Minibinder design against ribosomal protein bL21

The target was large ribosomal subunit protein bL21 from an unclassified Candidatus Saccharibacteria bacterium.

Target sequence: MADKTTKKAVIATGGKQYLVSEGETLLVELLTPAKDASFEALMVIDGDNVTVGAPIVEGVKVTADITEQVVKADKITAIRYKAKKRVHKTKGHRQRHTQIKITKIS

Starting binder sequence: SLLRDYLERVMRELRLEETINGYLVLFSRFRMKDGKEVYLYVIYDFKKDEFKFYLRDESGKVVPFNSSEEVEEYFEENGLEVIEIIEN

Computed backbone of the complex, before any changes:
């Protein structure tokens, strides 16, 4: 079902880009400790209106709450979407992530 | 061609990436023979195993595509000859 009322944005952090929506919870590369975060948008998808920045979409900011500063590796395994791919060995080199909840795409 | 080789490679790489979120996004800047630059976003939906593409030209016009073939056709139809691809 196309959600024409849900605005999405592309943000960049930790050398990666993420497509996000308001209210979405996601894992990003570890952030500096804080209660919240703010990002510039590289792209905004608002129904049929798509704006892509060069590289930043001016006047748009994405805010989020940091809901878990450091996420444990076993929680990350439980939410993986691609179970057949082995990206790292099991030797305990944990990739640390921060869990954020998108509060506003303005 | 440079464009086709790029598209095939990035689509393969995105499918092989480990993700903990539902989408992966790749951004690249294309330099054309005529000196113009365009920007291409490739979005991979892991859940659906689907790709979406967004091209932005220097004027700010955005063209969406549902396949790499559509991207190639657009470049050919509009005479866009890629000489360099700058990846992030």
């Amino acid at each position: 079902m196309a959600d024409k009322t849900t605005k999405k944005a592309v943000i960049a952090t930790g050398g990666k880009q993420y497509l996000v929506s308001e209210g979405e919870t996601l894992l990003v590369e570890l952030l500096t400790p804080a209660k919240d975060a703010s990002f510039e948008a590289l792209m905004v998808i608002d129904g049929d209106n798509v704006t892509v920045g060069a590289p930043i979409v001016e006047g748009v900011k994405v805010t989020a709450d940091i809901t878990e500063q450091v996420v444990k590796a076993d929680k990350i395994t439980a939410i993986r979407y691609k179970a057949k791919k082995r990206v790292h060995k099991t030797k305990g080199h944990r990739q640390r992530h921060t869990q954020i909840k998108i509060t506003k795409i303005s | 061609s440079l464009l086709r080789d790029y598209l095939e490679r990035v689509m393969r790489e995105l499918r092989l990436e480990e993700t903990i979120n539902g989408y992966l996004v790749l951004f690249s800047r294309f330099r054309m023979k005529d000196g113009k630059e365009v920007y291409l976003y490739v979005i991979y939906d892991f859940k659906k195993d689907e790709f979406k593409f967004y091209l932005r030209d220097e004027s700010g016009k955005v063209v969406p595509f549902n396949s790499s073939e559509e991207v190639e056709e657009y470049f050919e139809e509009n005479g866009l000859e890629v000489i360099e691809i700058i990846e992030n």

All structures and effects here were computed by a structure prediction model, so real binding may differ.

1. R56M+V62L changed neighbouring binder strands. Arg56 had hydrogen-bonded to the backbone of target Val52 and lain against Val52 and Gly53, while Val62 had touched target Val50 and Val52. Predicted affinity fell sharply, and no reliable pose emerged. Methionine cannot replace arginine's hydrogen bond, and leucine may have crowded the valines, but either change could have been responsible.

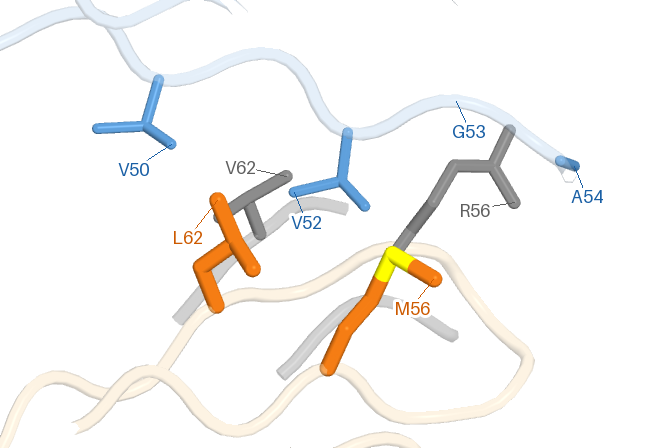
R56M+V62L beside target Val50, Val52, Gly53 and Ala54, with old side chains gray, new ones orange and target residues blue. Dashes in these pictures mark polar contacts in a single prediction; only those that persist from model to model count as bonds in the text.

2. P64R replaced a proline in the binder's fourth strand that had no consistent target contact. The change was predicted to improve binding, and this mutant became the current lead. Arg64 hydrogen-bonded to the backbone of target Gly47 and Asp48 and rested against Asp48 and Val50, probably helped by its length and positive charge near an acidic loop. Elsewhere, binder Thr19 formed a backbone hydrogen bond with target Tyr81.

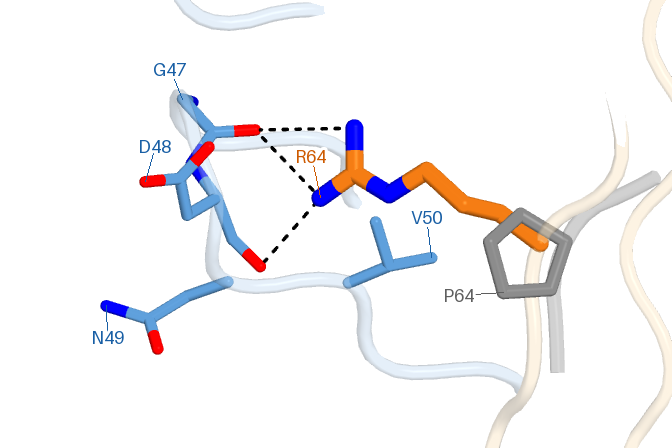
P64R with target Gly47, Asp48, Asn49 and Val50.

3. I20P+Y39F altered binder loop residue Ile20, which had touched target Leu27, Arg80 and His97, and strand residue Tyr39, which had no steady partner. Predicted affinity was essentially unchanged, and the current lead stayed. Pro20 met target Tyr18, while binder Asn21 traded target Leu26 and Leu27 for hydrogen bonds to Glu24 and the Leu19 backbone. Phe39 found no partner. The loop's gains and losses apparently balanced.

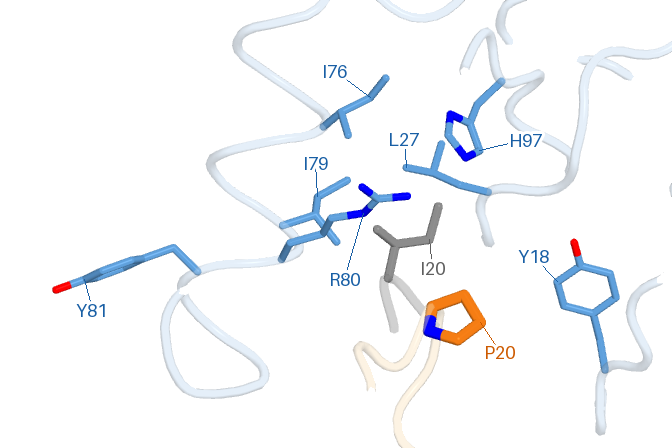
I20P with target Tyr18, Leu27, Ile79, Arg80 and His97.

4. F27K+Y39F replaced two aromatic residues on the binder's strands, neither in steady contact with the target. By the model, this mutant was less likely to bind than the current lead. Lys27 only grazed target Gln17, Phe39 remained unengaged, and binder Thr19 and Phe46 lost target Tyr81. The lysine may have disturbed the sheet while offering little in return.

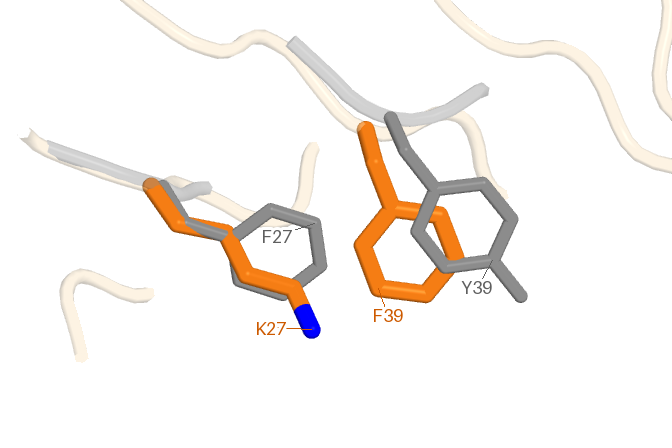
F27K+Y39F, with no target residue near enough to draw.

5. N21K+R56K changed two hydrogen-bonding binder residues. Asn21 had touched target Leu26 and bonded to the Leu27 backbone, and Arg56 had gripped target Val52. The pair was predicted to destabilize the complex severely, leaving no dependable pose. Lysine kept the charge at position 56, but probably could not reproduce the bonding geometry of one or both original side chains.

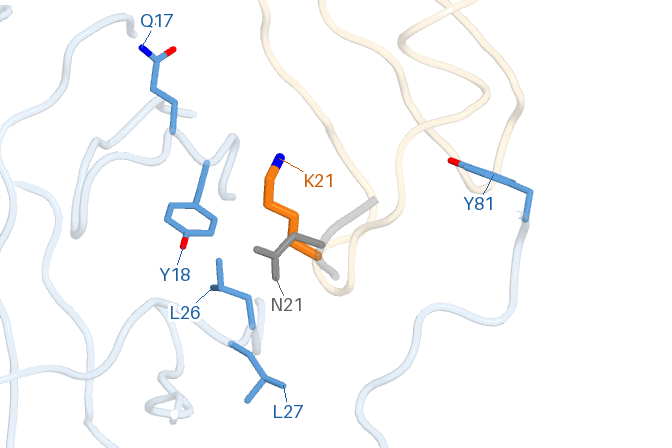
N21K with target Gln17, Tyr18, Leu26, Leu27 and Tyr81.

6. E18D+K48W altered two binder loops. Glu18 had formed a salt bridge with target Arg80 and touched Lys82, whereas Lys48 had no regular partner. Predicted affinity was lower than the current lead's. Neither new residue engaged the target, and binder Thr19 let go of target Tyr81. The shorter aspartate may have fallen short of Arg80, though tryptophan's effect was not separated.

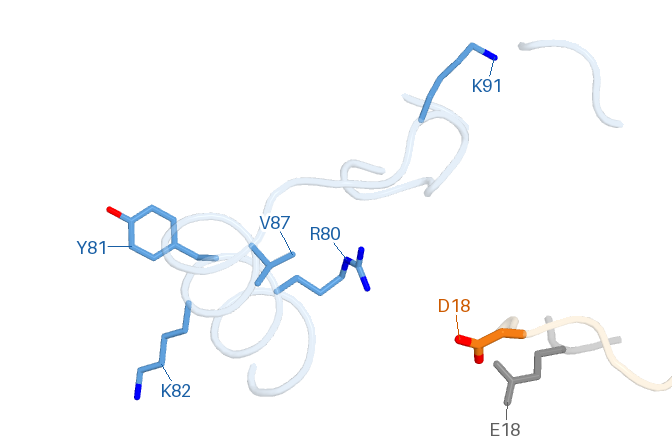
E18D with target Arg80, Tyr81, Lys82, Val87 and Lys91.

7. I20V+N21Y+Y23M spanned the binder's loop and first strand. Ile20 had touched target Leu27, Arg80 and His97; Asn21, Leu26 and Leu27; and Tyr23, Leu19. Together the changes were predicted to impair binding greatly. In a shifted pose, Val20 met target Ile79, Tyr21 lay against Leu26 and Leu27 without the earlier hydrogen bond, and Met23 paired backbones with Leu19. These contacts apparently did not compensate for the old ones, including those to target Tyr81.

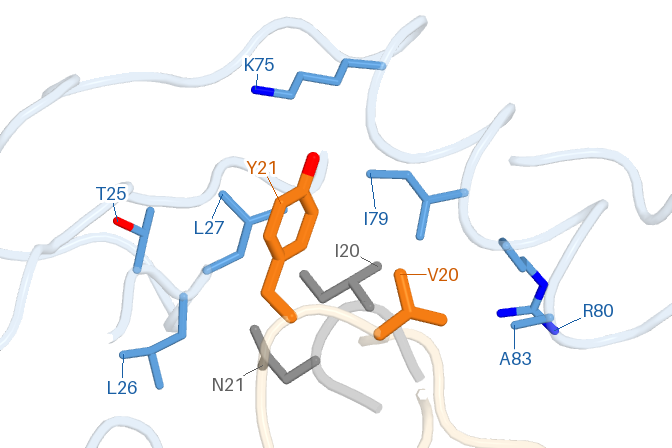
I20V+N21Y with target Leu26, Leu27, Ile79 and Arg80.

8. G22F+D49R replaced binder loop residue Gly22, which had brushed target Tyr81, and strand residue Asp49, which had no steady contact. Predicted affinity dropped steeply. The binder moved, placing Phe22 against target Glu24, leaving Arg49 unpartnered and losing Thr19's hold on target Tyr81. The loop may have needed glycine's small size or flexibility.

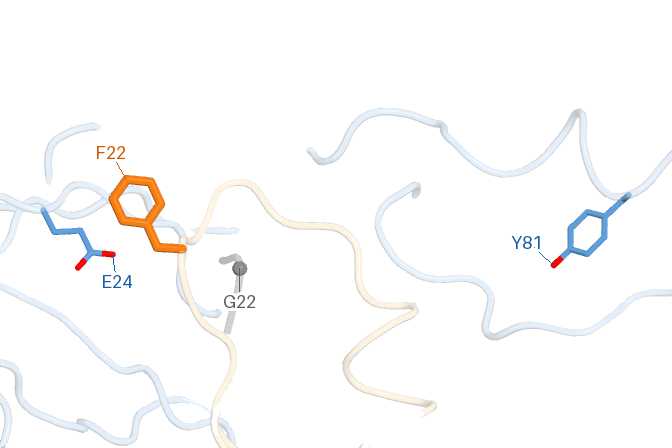
G22F with target Glu24 and Tyr81.

9. I43L changed a residue in the binder's second strand that had rested on target Leu19. The model rated this mutant less likely to bind. Leu43 kept Leu19 and added target Met43, but binder Glu18 lost its salt bridge to target Arg80, and Thr19 its hydrogen bond to Tyr81. Isoleucine's branching near the backbone suits strands, so leucine may have subtly changed how the sheet sat.

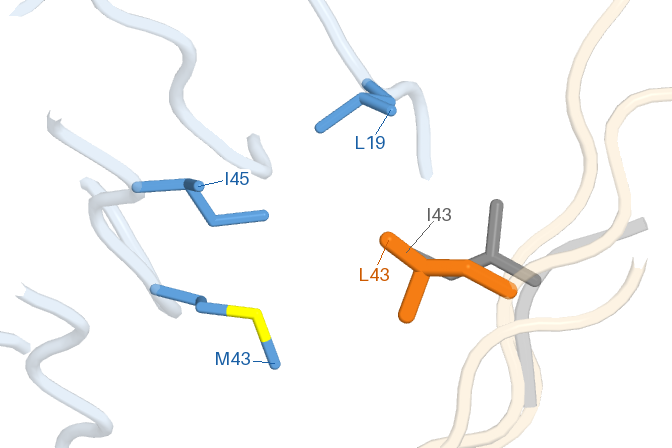
I43L with target Leu19, Met43 and Ile45.

10. L16S+I43L+L80E altered binder helix residue Leu16, which had touched target Lys85, along with Ile43, on target Leu19, and loop residue Leu80, which had no steady contact. Predicted affinity was far lower. The pose shifted, Leu43 stayed on Leu19, and neither Ser16 nor Glu80 engaged the target. Since I43L alone had cost less, making one or both leucines polar probably added to the damage.

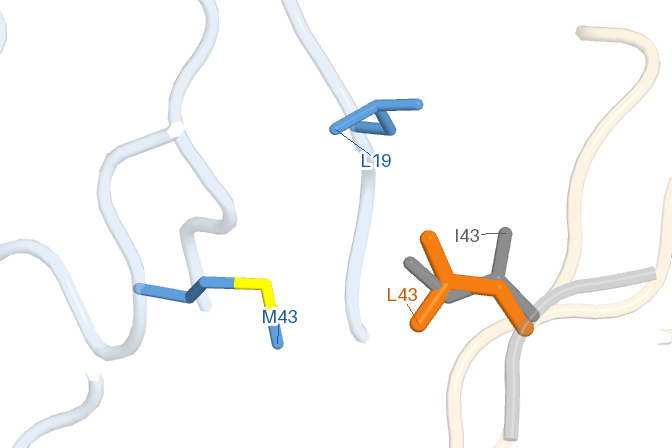
I43L with target Leu19 and Met43.

11. F27K alone replaced binder Phe27, which had no lasting target contact. It was predicted to impair binding severely, and the model could not place the binder reliably. Interface contacts did not explain this; the phenylalanine may have supported the binder's own packing.

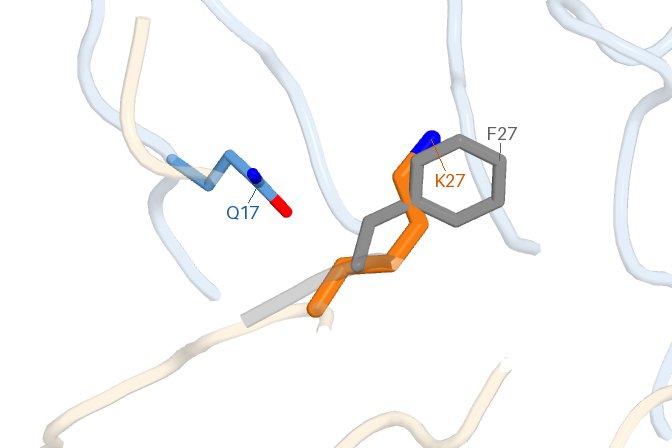
F27K with target Gln17.

12. E18K+F27K+N88Q reversed the charge of binder Glu18, the partner of target Arg80 and Lys82, and replaced the unengaged Phe27 and terminal Asn88. Predicted affinity fell below the current lead's. In an altered pose, Lys18 touched target Ala78, while Lys27 and Gln88 just reached Gln17. Repulsion from the target's basic residues may have displaced the loop.

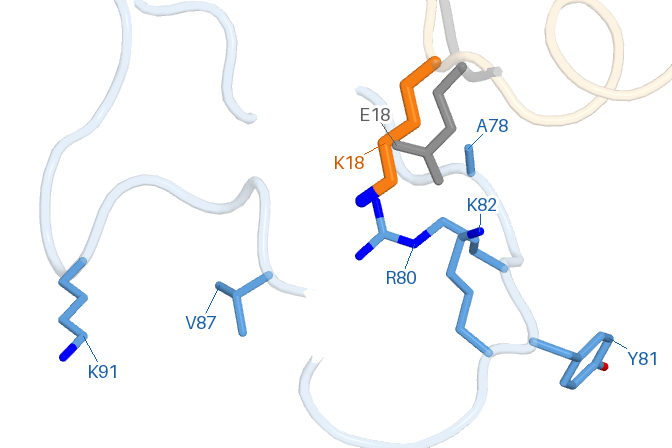
E18K with target Ala78, Arg80, Tyr81 and Lys82.

13. E18Q+N21M+Y41K changed binder Glu18, paired with target Arg80; Asn21, bonded to the target Leu27 backbone; and second-strand Tyr41, which had lain on target Met43 and Val52. This mutant was much less likely to bind, by the model, and had no trustworthy pose. Losing the polar bonds or placing a charge against hydrophobic residues could each have contributed.

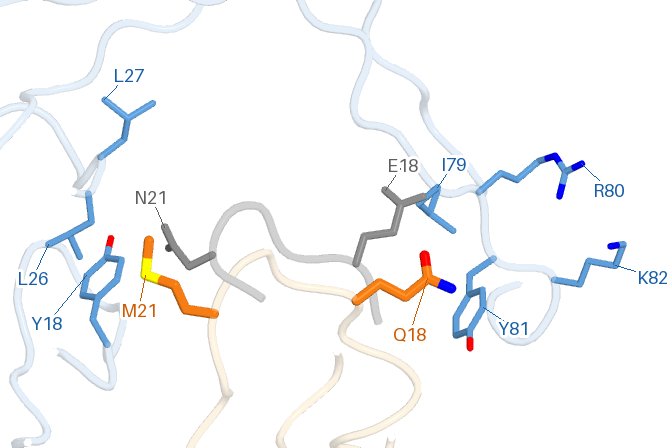
E18Q+N21M with target Leu26, Leu27, Arg80 and Lys82.

14. F27K+Y41L replaced the binder's unengaged Phe27 and, on the adjacent strand, Tyr41, which had touched target Met43 and Val52. The pair was predicted to stabilize the complex, and the mutant became the current lead. Lys27's side chain hydrogen-bonded to the backbone of target Leu42, Gly53 and Pro55, and its own backbone bonded to Gln17. Leu41 kept tyrosine's partners and added target Val10. Because F27K alone had been strongly unfavorable, the smaller leucine probably made room for lysine to reach these carbonyls. Y41L was never tried alone.

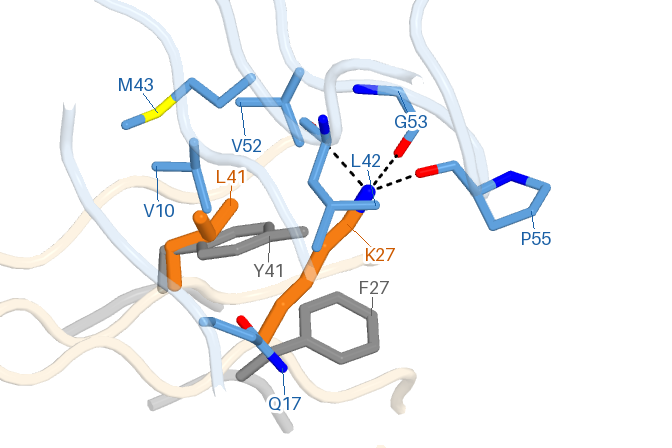
F27K+Y41L with target Val10, Gln17, Leu42, Met43, Val52, Gly53 and Pro55.

15. I20P+L24A+Y39F changed binder Ile20, now touching target Leu27, Ile76 and His97; first-strand Leu24, without a steady partner; and Tyr39, now on target Ala54. Predicted affinity rose, making this mutant the current lead. Pro20 nestled against target Tyr18, Leu26 and Leu27, and binder Asn21 switched its hydrogen bonds to target Leu19 and Glu24. Phe39 touched target Ala54 and Pro55, while Ala24 stayed unengaged. I20P+Y39F had been neutral earlier, so the gain may have depended on Ala24, on the Lys27 and Leu41 background, or on both.

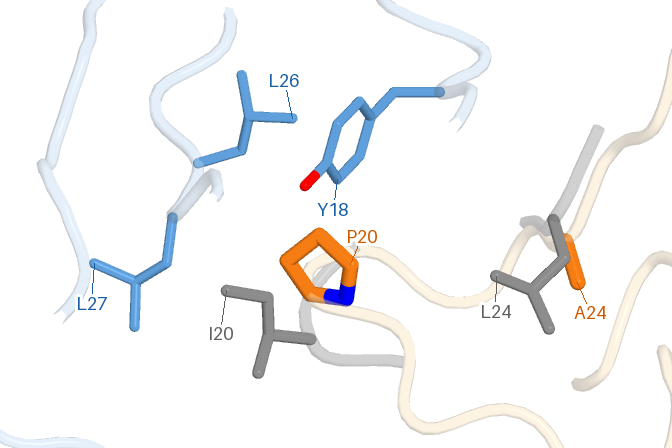
I20P+L24A with target Tyr18, Leu26 and Leu27, the old binder overlaid on the new pose.

16. L16G+K27R+F39Y altered binder Leu16, whose backbone had bonded to target Arg80; Lys27, anchored to the target backbone; and Phe39, on target Ala54 and Pro55. Predicted affinity hardly moved, and the current lead was retained. Gly16 lost its contact, Arg27 reproduced lysine's hydrogen bonds and also leaned on target Pro55, and Tyr39 kept the same partners. Both conservative changes seemed tolerated, although small effects could have cancelled.

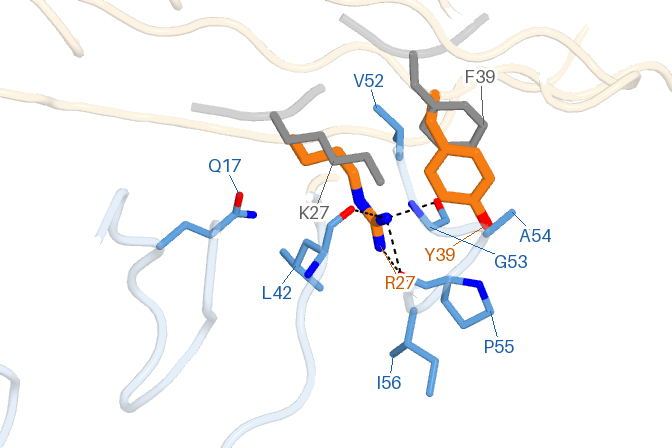
K27R+F39Y with target Gln17, Leu42, Gly53, Ala54 and Pro55.

The best design overall was mutant 15, carrying I20P+L24A+F27K+Y39F+Y41L+P64R. Its predicted affinity was far higher than the starting binder's, and its interface was modelled with confidence.

Final binder sequence: SLLRDYLERVMRELRLEETPNGYAVLKSRFRMKDGKEVFLLVIYDFKKDEFKFYLRDESGKVVRFNSSEEVEEYFEENGLEVIEIIEN

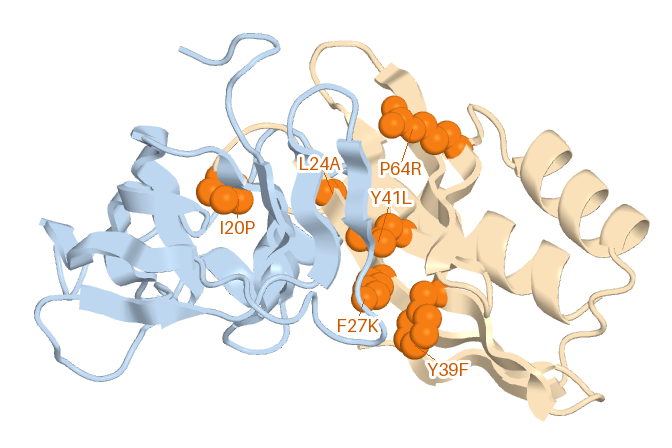
The whole final complex, with the target pale blue, the binder pale orange and side chains that differ from the start as orange spheres.

The predictions favored a binder sheet covering the target's hydrophobic strands. Binder Tyr23 and Ile43 lay on target Leu19, Val25 and Leu41 met Val10, and Leu41, Tyr54 and Val62 shared the patch of Met43, Val50 and Val52. Position 39 accepted either aromatic ring tried against target Ala54 and Pro55.

Long basic side chains were favored where they could reach exposed target backbone: arginine at binder positions 56 and 64, and lysine or arginine at 27 when accompanied by Leu41. In the binder's loop, Pro20 suited target Tyr18, Leu26 and Leu27, with Asn21 supplying hydrogen bonds.

The model disfavored leucine at binder position 43 and lysine at 27 while Tyr41 remained. Mutants that replaced Glu18, Asn21, Gly22 or Arg56, or put a charge at 41, also had lower predicted affinity, although each carried other changes that could share the blame.